The target was regulatory protein RecX from Acinetobacter.

Target sequence: MGFFNTSDQDNHVHNLLLNKKEILMEYRVDVLVEKYIGASKEIQQIIVQILKERGYSSREIEHMLKENK

Starting antibody Fv, with each chain numbered sequentially: VH: QVQLVESGGGVVQPGRSLRLSCAASGFTFRNFRMHWVRQAPGKGLEWVAVIFVDGVDTYSVDSVKGRFTISRDNSKNTLFLQMNSLRAEDTAVYYCAKQGTGPRSFPDSGVWGQGTTVTVSS VL: QSVLTQPPSVSAAPGQKVTISCSGSSSIIGKNLVSWYQQLPGTAPKLLIYDDNKRPSGIPDRFSGSKSGTSTTLGITGLQTGDEADYYCGTFDNSLNELVFGGGTKLTVL

Computed backbone of the complex, before any changes:
Amino acid sequence: MGFFNTSDQDNHVHNLLLNKKEILMEYRVDVLVEKYIGASKEIQQIIVQILKERGYSSREIEHMLKENK
Amino acid sequence: QVQLVESGGGVVQPGRSLRLSCAASGFTFRNFRMHWVRQAPGKGLEWVAVIFVDGVDTYSVDSVKGRFTISRDNSKNTLFLQMNSLRAEDTAVYYCAKQGTGPRSFPDSGVWGQGTTVTVSS
Amino acid sequence: QSVLTQPPSVSAAPGQKVTISCSGSSSIIGKNLVSWYQQLPGTAPKLLIYDDNKRPSGIPDRFSGSKSGTSTTLGITGLQTGDEADYYCGTFDNSLNELVFGGGTKLTVL
């Protein structure tokens, strides 16, 4: 849920999400879990995607992200 | 700082049981898969078992299946290895290790415990 | 015999460079990320390289990792006598959910 819609250089949602995924992919899992808390739905989906790509099972992801809320 | 401390090793007769513990600190334990790795005297490293973050999914090397059980208590940041029906070939230093953060990572972060020694002899 | 193959020993003089190879099948090395561990005599293994070529904090850049096809290599430059140790490659096989280690390589600094 965004509170401020800034018109920045990255107006394309797709390109912003790809850039954000590339940045997020460099974080350790514990940092990703912390950033998930309070993030937008789109960023949360990217974090889940990264965790899946790292080989975590769906049950592991649910456990990590649900318990940290 | 990330720290892993193993305990529970000892000298036991074949057929007996031991329970190893690994106390973890300095990281969010419940977010990481945990492993036991062992090293027999004068030999290389041998993976023993892994437990996933939810404490349900586990996998182990064939030589210990049915005899060893890996478990965890996420509320106490503790990893366990229950070793039943011990054999002479189980004699080793047992290390716990935290799995890494990268894609399909081997255990990382530079932290293994110092190990706890299990000797199985008559 | 190990699924990952390492030479049993390598040696070089202080200040020189050495490489330690770790070979496996394309289904292991080609599909999974490799880590390297240093084990000094009488101590626990220490992570040197993870994710094929990344160094954890505190590991000097004279240690390096690389991968080409089904082979990975640990490189050590500026050899010091304190580098004498056993070195292991390892990988987590996500398809079988198990760790696989090489047999280890003893490095001697002459």
């Amino acid at each position: 849920m965004g509170f401020f819609n800034t018109s920045d250089q990255d107006n394309h949602v797709h390109n912003l999400l790809l850039n954000k995924k590339e940045i997020l992919m460099e974080y350790r899992v514990d940092v990703l879990v912390e950033k998930y808390i309070g993030a937008s739905k789109e960023i949360q989906q990217i974090i889940v995607q990264i965790l899946k790509e790292r080989g975590y099972s769906s049950r592991e992801i649910e456990h990590m992200l649900k318990e940290n809320k | 700082q990330v720290q892993l401390v193993e305990s529970g090793g000892g000298v036991v007769q074949p057929g007996r049981s031991l329970r190893l513990s690994c106390a973890a600190s300095g990281f969010t334990f419940r977010n990481f898969r945990m492993h036991w790795v062992r090293q027999a005297p004068g030999k290389g490293l041998e993976w023993v078992a892994v437990i996933f973050v939810d404490g349900v999914d586990t996998y182990s090397v064939d030589s210990v299946k049915g005899r060893f059980t890996i478990s965890r208590d996420n509320s106490k940041n503790t990893l366990f290895l229950q070793m039943n029906s011990l054999r002479a070939e189980d004699t080793a230093v047992y290390y716990c290790a935290k799995q890494g953060t990268g894609p399909r990572s081997f255990p990382d972060s530079g932290v293994w415990g110092q190990g706890t020694t299990v000797t199985v002899s008559s | 015999q190990s699924v990952l193959t390492q030479p049993p020993s390598v040696s070089a003089a202080p200040g020189q460079k050495v490489t330690i190879s770790c070979s496996g099948s394309s289904s292991i090395i080609g599909k999974n990320l490799v880590s390297w561990y240093q084990q000094l005599p009488g101590t626990a293994p220490k992570l040197l390289i993870y994710d094929d070529n990344k160094r954890p904090s505190g590991i000097p850049d004279r240690f390096s990792g690389s991968k080409s096809g089904t082979s990975t290599t640990l490189g050590i430059t500026g050899l010091q006598t304190g580098d004498e140790a056993d070195y292991y490659c390892g990988t987590f096989d996500n398809s079988l959910n198990e760790l696989v280690f090489g047999g280890g390589t003893k490095l001697t600094v002459l």

The structures and binding effects described here, however plausible, were all computed rather than measured.

The heavy F32->R + D54->I + R104->Y mutant was predicted to be a weaker binder than the starting design, which remained the baseline. Heavy F32 had rested on target V29 and D30, heavy D54 had formed a salt bridge with target R59 and touched H63, and heavy R104 had shared a main-chain hydrogen bond with target R54. The mutant could not be placed reliably, so no single replacement could be blamed.

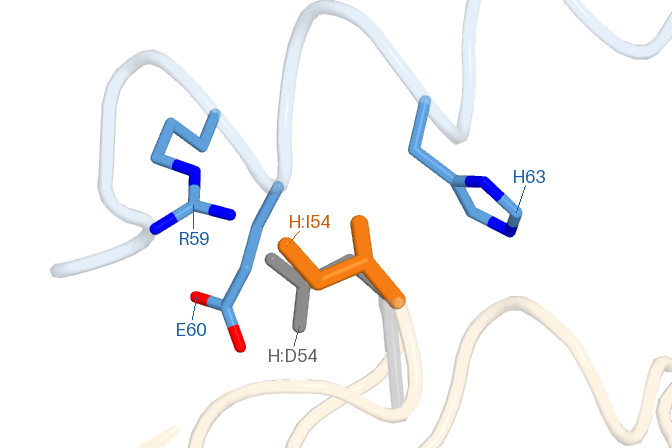
Heavy D54->I beside target R59, E60 and H63, with the old side chain gray, the new one orange and the target's residues blue. Here and below, any dashes link polar atoms that lie close in one sampled model; the text goes by what most predictions agree on, which may be fewer bonds.

Heavy R33->K gave a worse predicted binder. The arginine had paired with target E60 while hydrogen-bonding to the backbone of target G55, and with lysine no convincing binding geometry emerged. Since the charge was conserved, the reach and branched head of arginine probably mattered for engaging both partners.

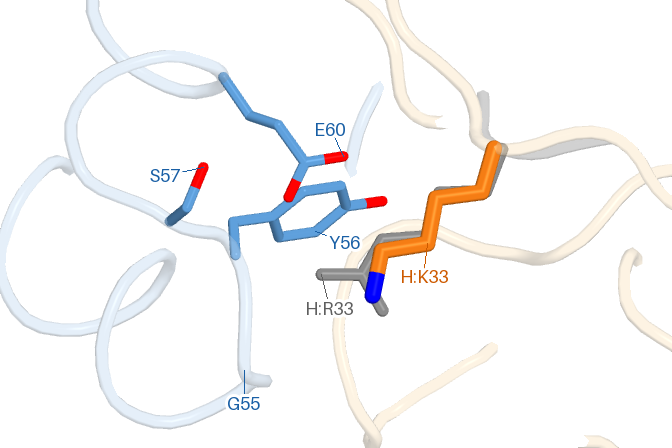
Heavy R33->K, laid onto the earlier design's pose, near target G55, Y56, S57 and E60.

If tested, heavy V53->L was expected to come out ahead of the baseline, and it was carried forward. In CDR-H2, valine had packed against target E60, H63 and M64, its backbone hydrogen-bonded to E60. Leucine lost that bond but kept the packing and also reached target Y56. Elsewhere, heavy T101 met target Y56 and heavy T28 gained a hydrogen bond to target D30, so the benefit may have involved a wider resettling of the loops.

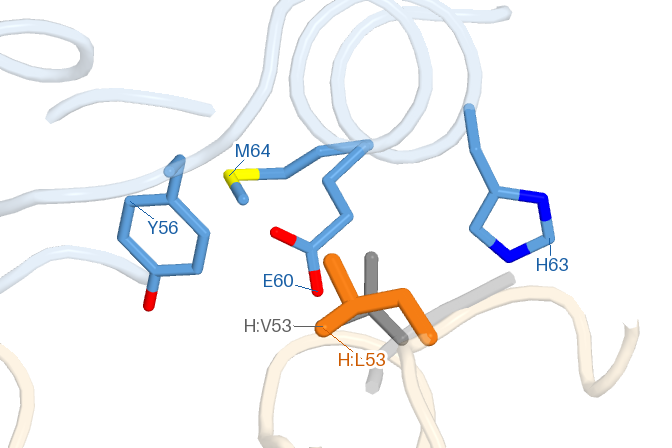
Heavy V53->L among target Y56, E60, H63 and M64.

The heavy N31->L mutant was predicted to bind more tightly, and it became the baseline. This CDR-H1 asparagine had hydrogen-bonded to target D30 and touched M64. Leucine lay against target V29, D30, V33 and M64, preserving a backbone hydrogen bond to target Y56. Heavy F106 also picked up target E26. Covering a largely nonpolar helical surface apparently outweighed the lost hydrogen bonds, including those from heavy T28 to target D30 and from heavy R30 to the backbone of target H63.

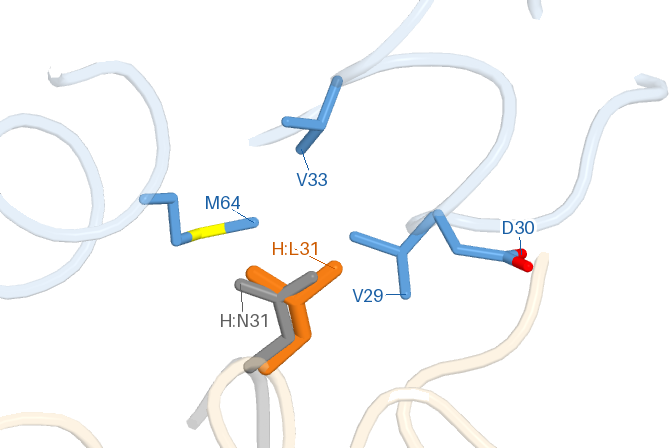
Heavy N31->L with target V29, D30, V33 and M64.

Introduced into this baseline, heavy L53->F severely compromised the predicted affinity. Leucine had nestled among target Y56, E60 and M64, whereas the mutant found no dependable pose. A rigid aromatic ring was probably too bulky for a site that had accepted valine and leucine.

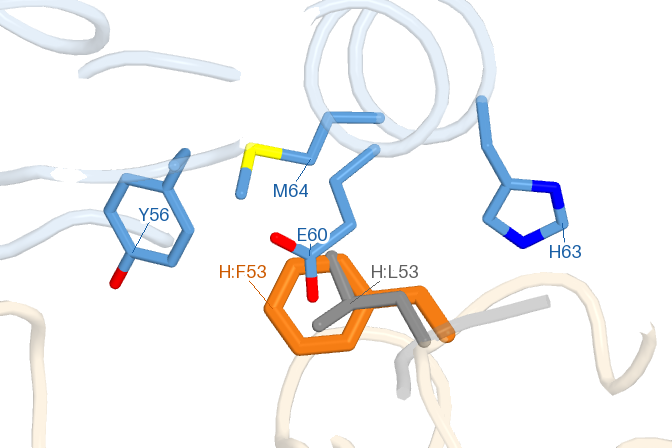
Heavy L53->F beside target Y56, E60, H63 and M64.

After heavy L31->V + L53->K + T101->S, modelled binding was far worse than the baseline's. All the original residues had contacted target Y56, and both leucines had also covered target M64. The new complex was too uncertain to interpret. Shortening heavy 31 and putting a charge at heavy 53 could each have spoiled that nonpolar packing, but their effects were not separated.

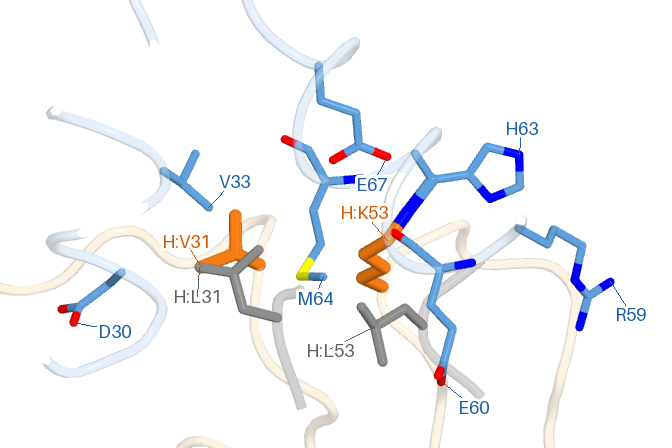
Heavy L31->V and L53->K with target D30, V33, R59, E60, H63, M64 and E67.

The heavy T28->K + D57->Y + T101->E mutant was computed to bind much like the baseline and was not kept. Heavy E101 exchanged threonine's contact with target Y56 for salt bridges to target R28 and R54 and a hydrogen bond to the backbone of target V29. Heavy K28 leaned on target D30. Heavy Y57 packed against target R59, whose salt bridge passed from heavy D57 to heavy D54. The added polar contacts brought no net gain, perhaps because stripping water from charged groups offset their pairing.

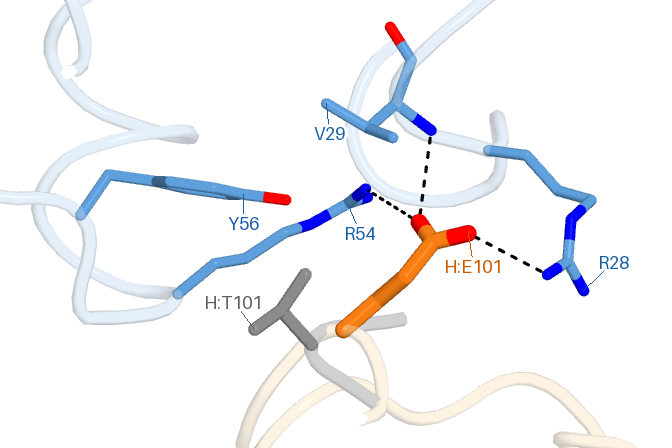
Heavy T101->E with target R28, V29, R54 and Y56.

Heavy S105->I made essentially no change in predicted binding, and serine stayed. It had hydrogen-bonded from CDR-H3 to target E26, while isoleucine made no lasting contact, suggesting that the bond contributed little.

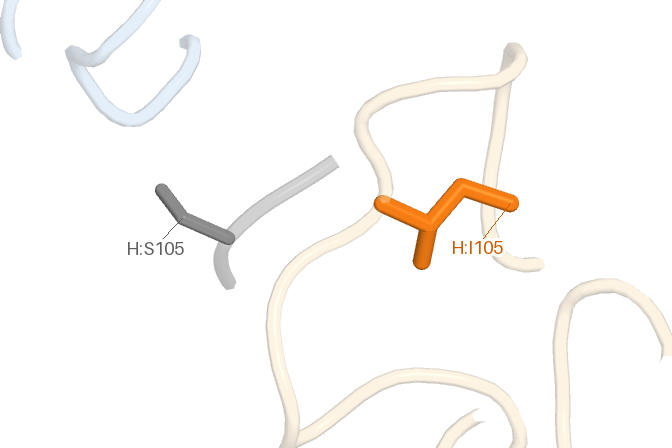
Heavy S105->I, with the old binder laid onto the new pose and no target residue near enough to draw.

Heavy S105->F was expected to come out level with the baseline, which again stood. The ring settled against target R54 in place of serine's bond to target E26, and heavy F106 also lost E26. The new packing seemed at most to compensate.

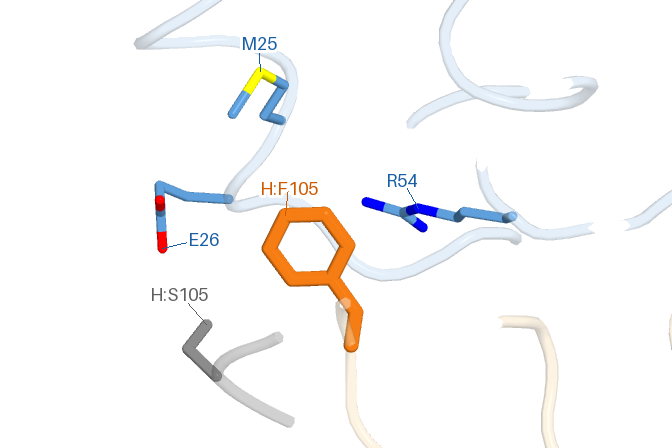
Heavy S105->F near target M25, E26 and R54, with the old binder laid onto the new pose.

The heavy R30->Y + F52->K + F106->Y mutant was predicted to bind less tightly than the baseline. Heavy 30 still touched target K69, and heavy K52 lay against target E60 as phenylalanine had, without forming a salt bridge. Heavy Y106 kept target R28 but lost E26 and Y27, while heavy D54 gained a salt bridge to target R59. The missing ring at heavy 52 or the reduced packing at heavy 106 might have explained the decline.

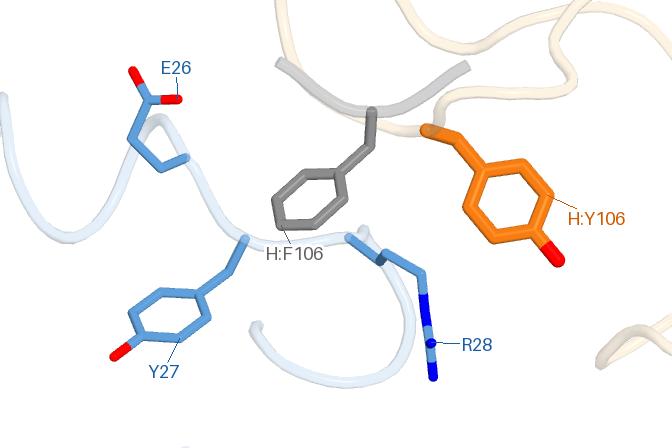
Heavy F106->Y beside target E26, Y27 and R28.

Introduced together, heavy L53->V + T101->V + P107->R improved the predicted affinity, and all three entered the baseline. The restored heavy V53 held target Y56, E60 and M64 and recovered its backbone hydrogen bond to E60, so leucine was not needed to reach Y56 in this setting. Heavy V101, with a methyl in place of threonine's hydroxyl, packed against target R54 as well as Y56. Heavy 107 made no persistent target contact before or after, although it could have influenced the loop's shape. Heavy D54 came against target R59, and heavy F106 left target E26. Credit could not be assigned to any one replacement.

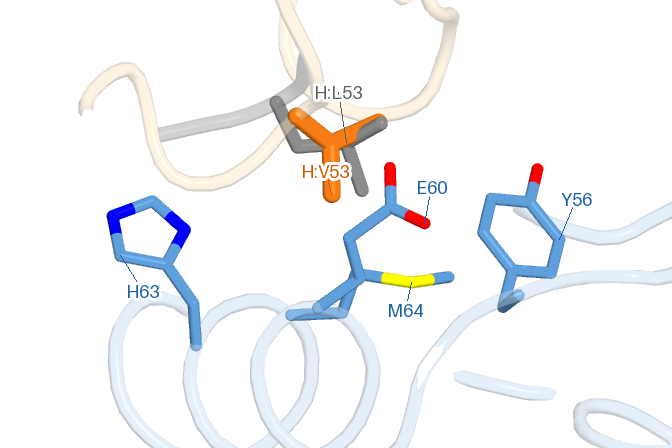
Heavy L53->V among target Y56, E60, H63 and M64.

After heavy T28->R + R30->L + V101->L, computed binding was worse than the baseline's. Heavy R28 touched target D30 as threonine had, gaining no salt bridge. Heavy L30 gave up arginine's glancing contacts with target V33, M64, E67 and N68, and heavy L101 kept target Y56 but lost R54. Either loss could have contributed.

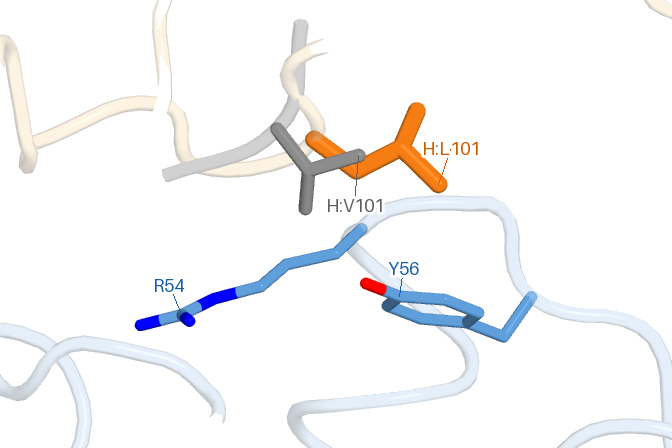
Heavy V101->L with target R54 and Y56.

The heavy T28->H + L31->M + F52->Y mutant was modelled as a weaker binder than the baseline. Heavy H28 added a hydrogen bond to target D30, while heavy M31 lost leucine's packing on D30 but retained its other contacts. Heavy Y52 sat on target E60 as phenylalanine had. These modest differences did not clearly explain the result.

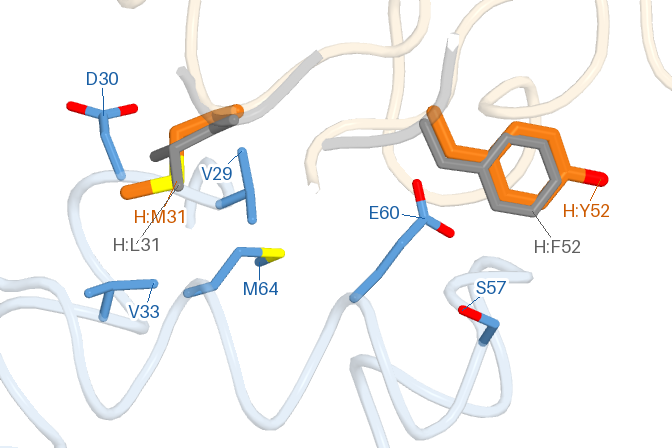
Heavy L31->M and F52->Y with target V29, D30, V33, S57, E60 and M64.

Heavy S105->Y left predicted binding about the same and was not retained. Serine had only grazed target E26 in this baseline, whereas tyrosine lay against target Y27 and R28. Once more, contacts from this position seemed to matter little.

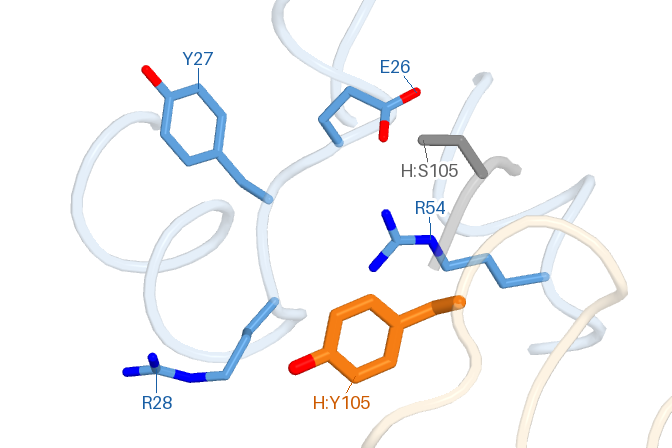
Heavy S105->Y near target E26, Y27, R28 and R54, with the old binder laid onto the new pose.

If tested, heavy V101->F was expected to come out level with the baseline, so valine stayed. The ring kept target R54 and Y56 and extended to G55, while heavy D54 slipped away from target R59. There appeared to be room for more bulk here, but no net benefit from it.

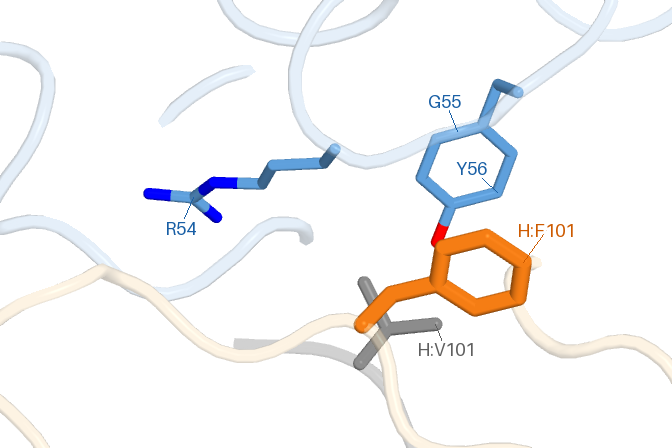
Heavy V101->F with target R54, G55 and Y56.

The best design therefore carried heavy N31->L + T101->V + P107->R, with heavy 53 back at valine and the light chain unchanged. It was predicted to bind far better than the starting design, through a confidently modelled interface.

Final design: VH: QVQLVESGGGVVQPGRSLRLSCAASGFTFRLFRMHWVRQAPGKGLEWVAVIFVDGVDTYSVDSVKGRFTISRDNSKNTLFLQMNSLRAEDTAVYYCAKQGVGPRSFRDSGVWGQGTTVTVSS VL: QSVLTQPPSVSAAPGQKVTISCSGSSSIIGKNLVSWYQQLPGTAPKLLIYDDNKRPSGIPDRFSGSKSGTSTTLGITGLQTGDEADYYCGTFDNSLNELVFGGGTKLTVL

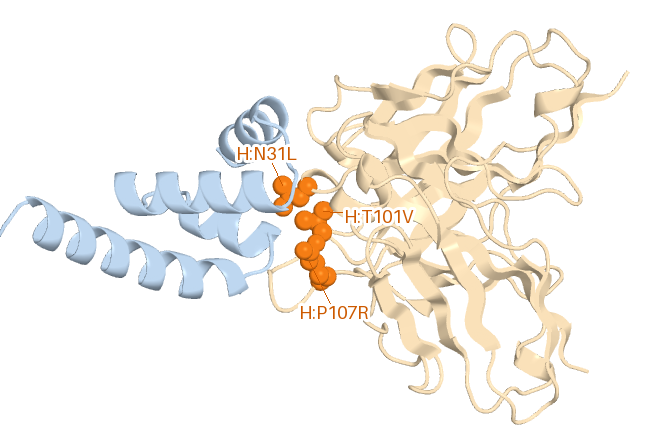
The whole final complex, with the target pale blue, the binder pale orange and the side chains that differ from the start as orange spheres.

Overall, the predictions favored aliphatic heavy-chain residues over the surface formed by target V29, V33, Y56 and M64. Leucine at heavy 31 had the clearest support, having helped on its own and stayed in the final design. Heavy 53 suited valine or leucine, depending on context. At heavy 101, valine covered target R54 and Y56, and phenylalanine did about as well. Beside this patch, the models preferred arginine at heavy 33 to engage target E60 and the G55 backbone.

Around these positions, heavy F32 and F52 rested on target V29 and E60 respectively, heavy T28 on target D30, and heavy D54 on target R59 and H63, while heavy R104 touched target M25 and paired with E26. None of these was varied alone, so their individual requirements remained uncertain. The predictions argued most directly against phenylalanine at heavy 53 and lysine at heavy 33, and they showed no reward for larger side chains at heavy 105 or for the combination that added salt bridges from heavy 101.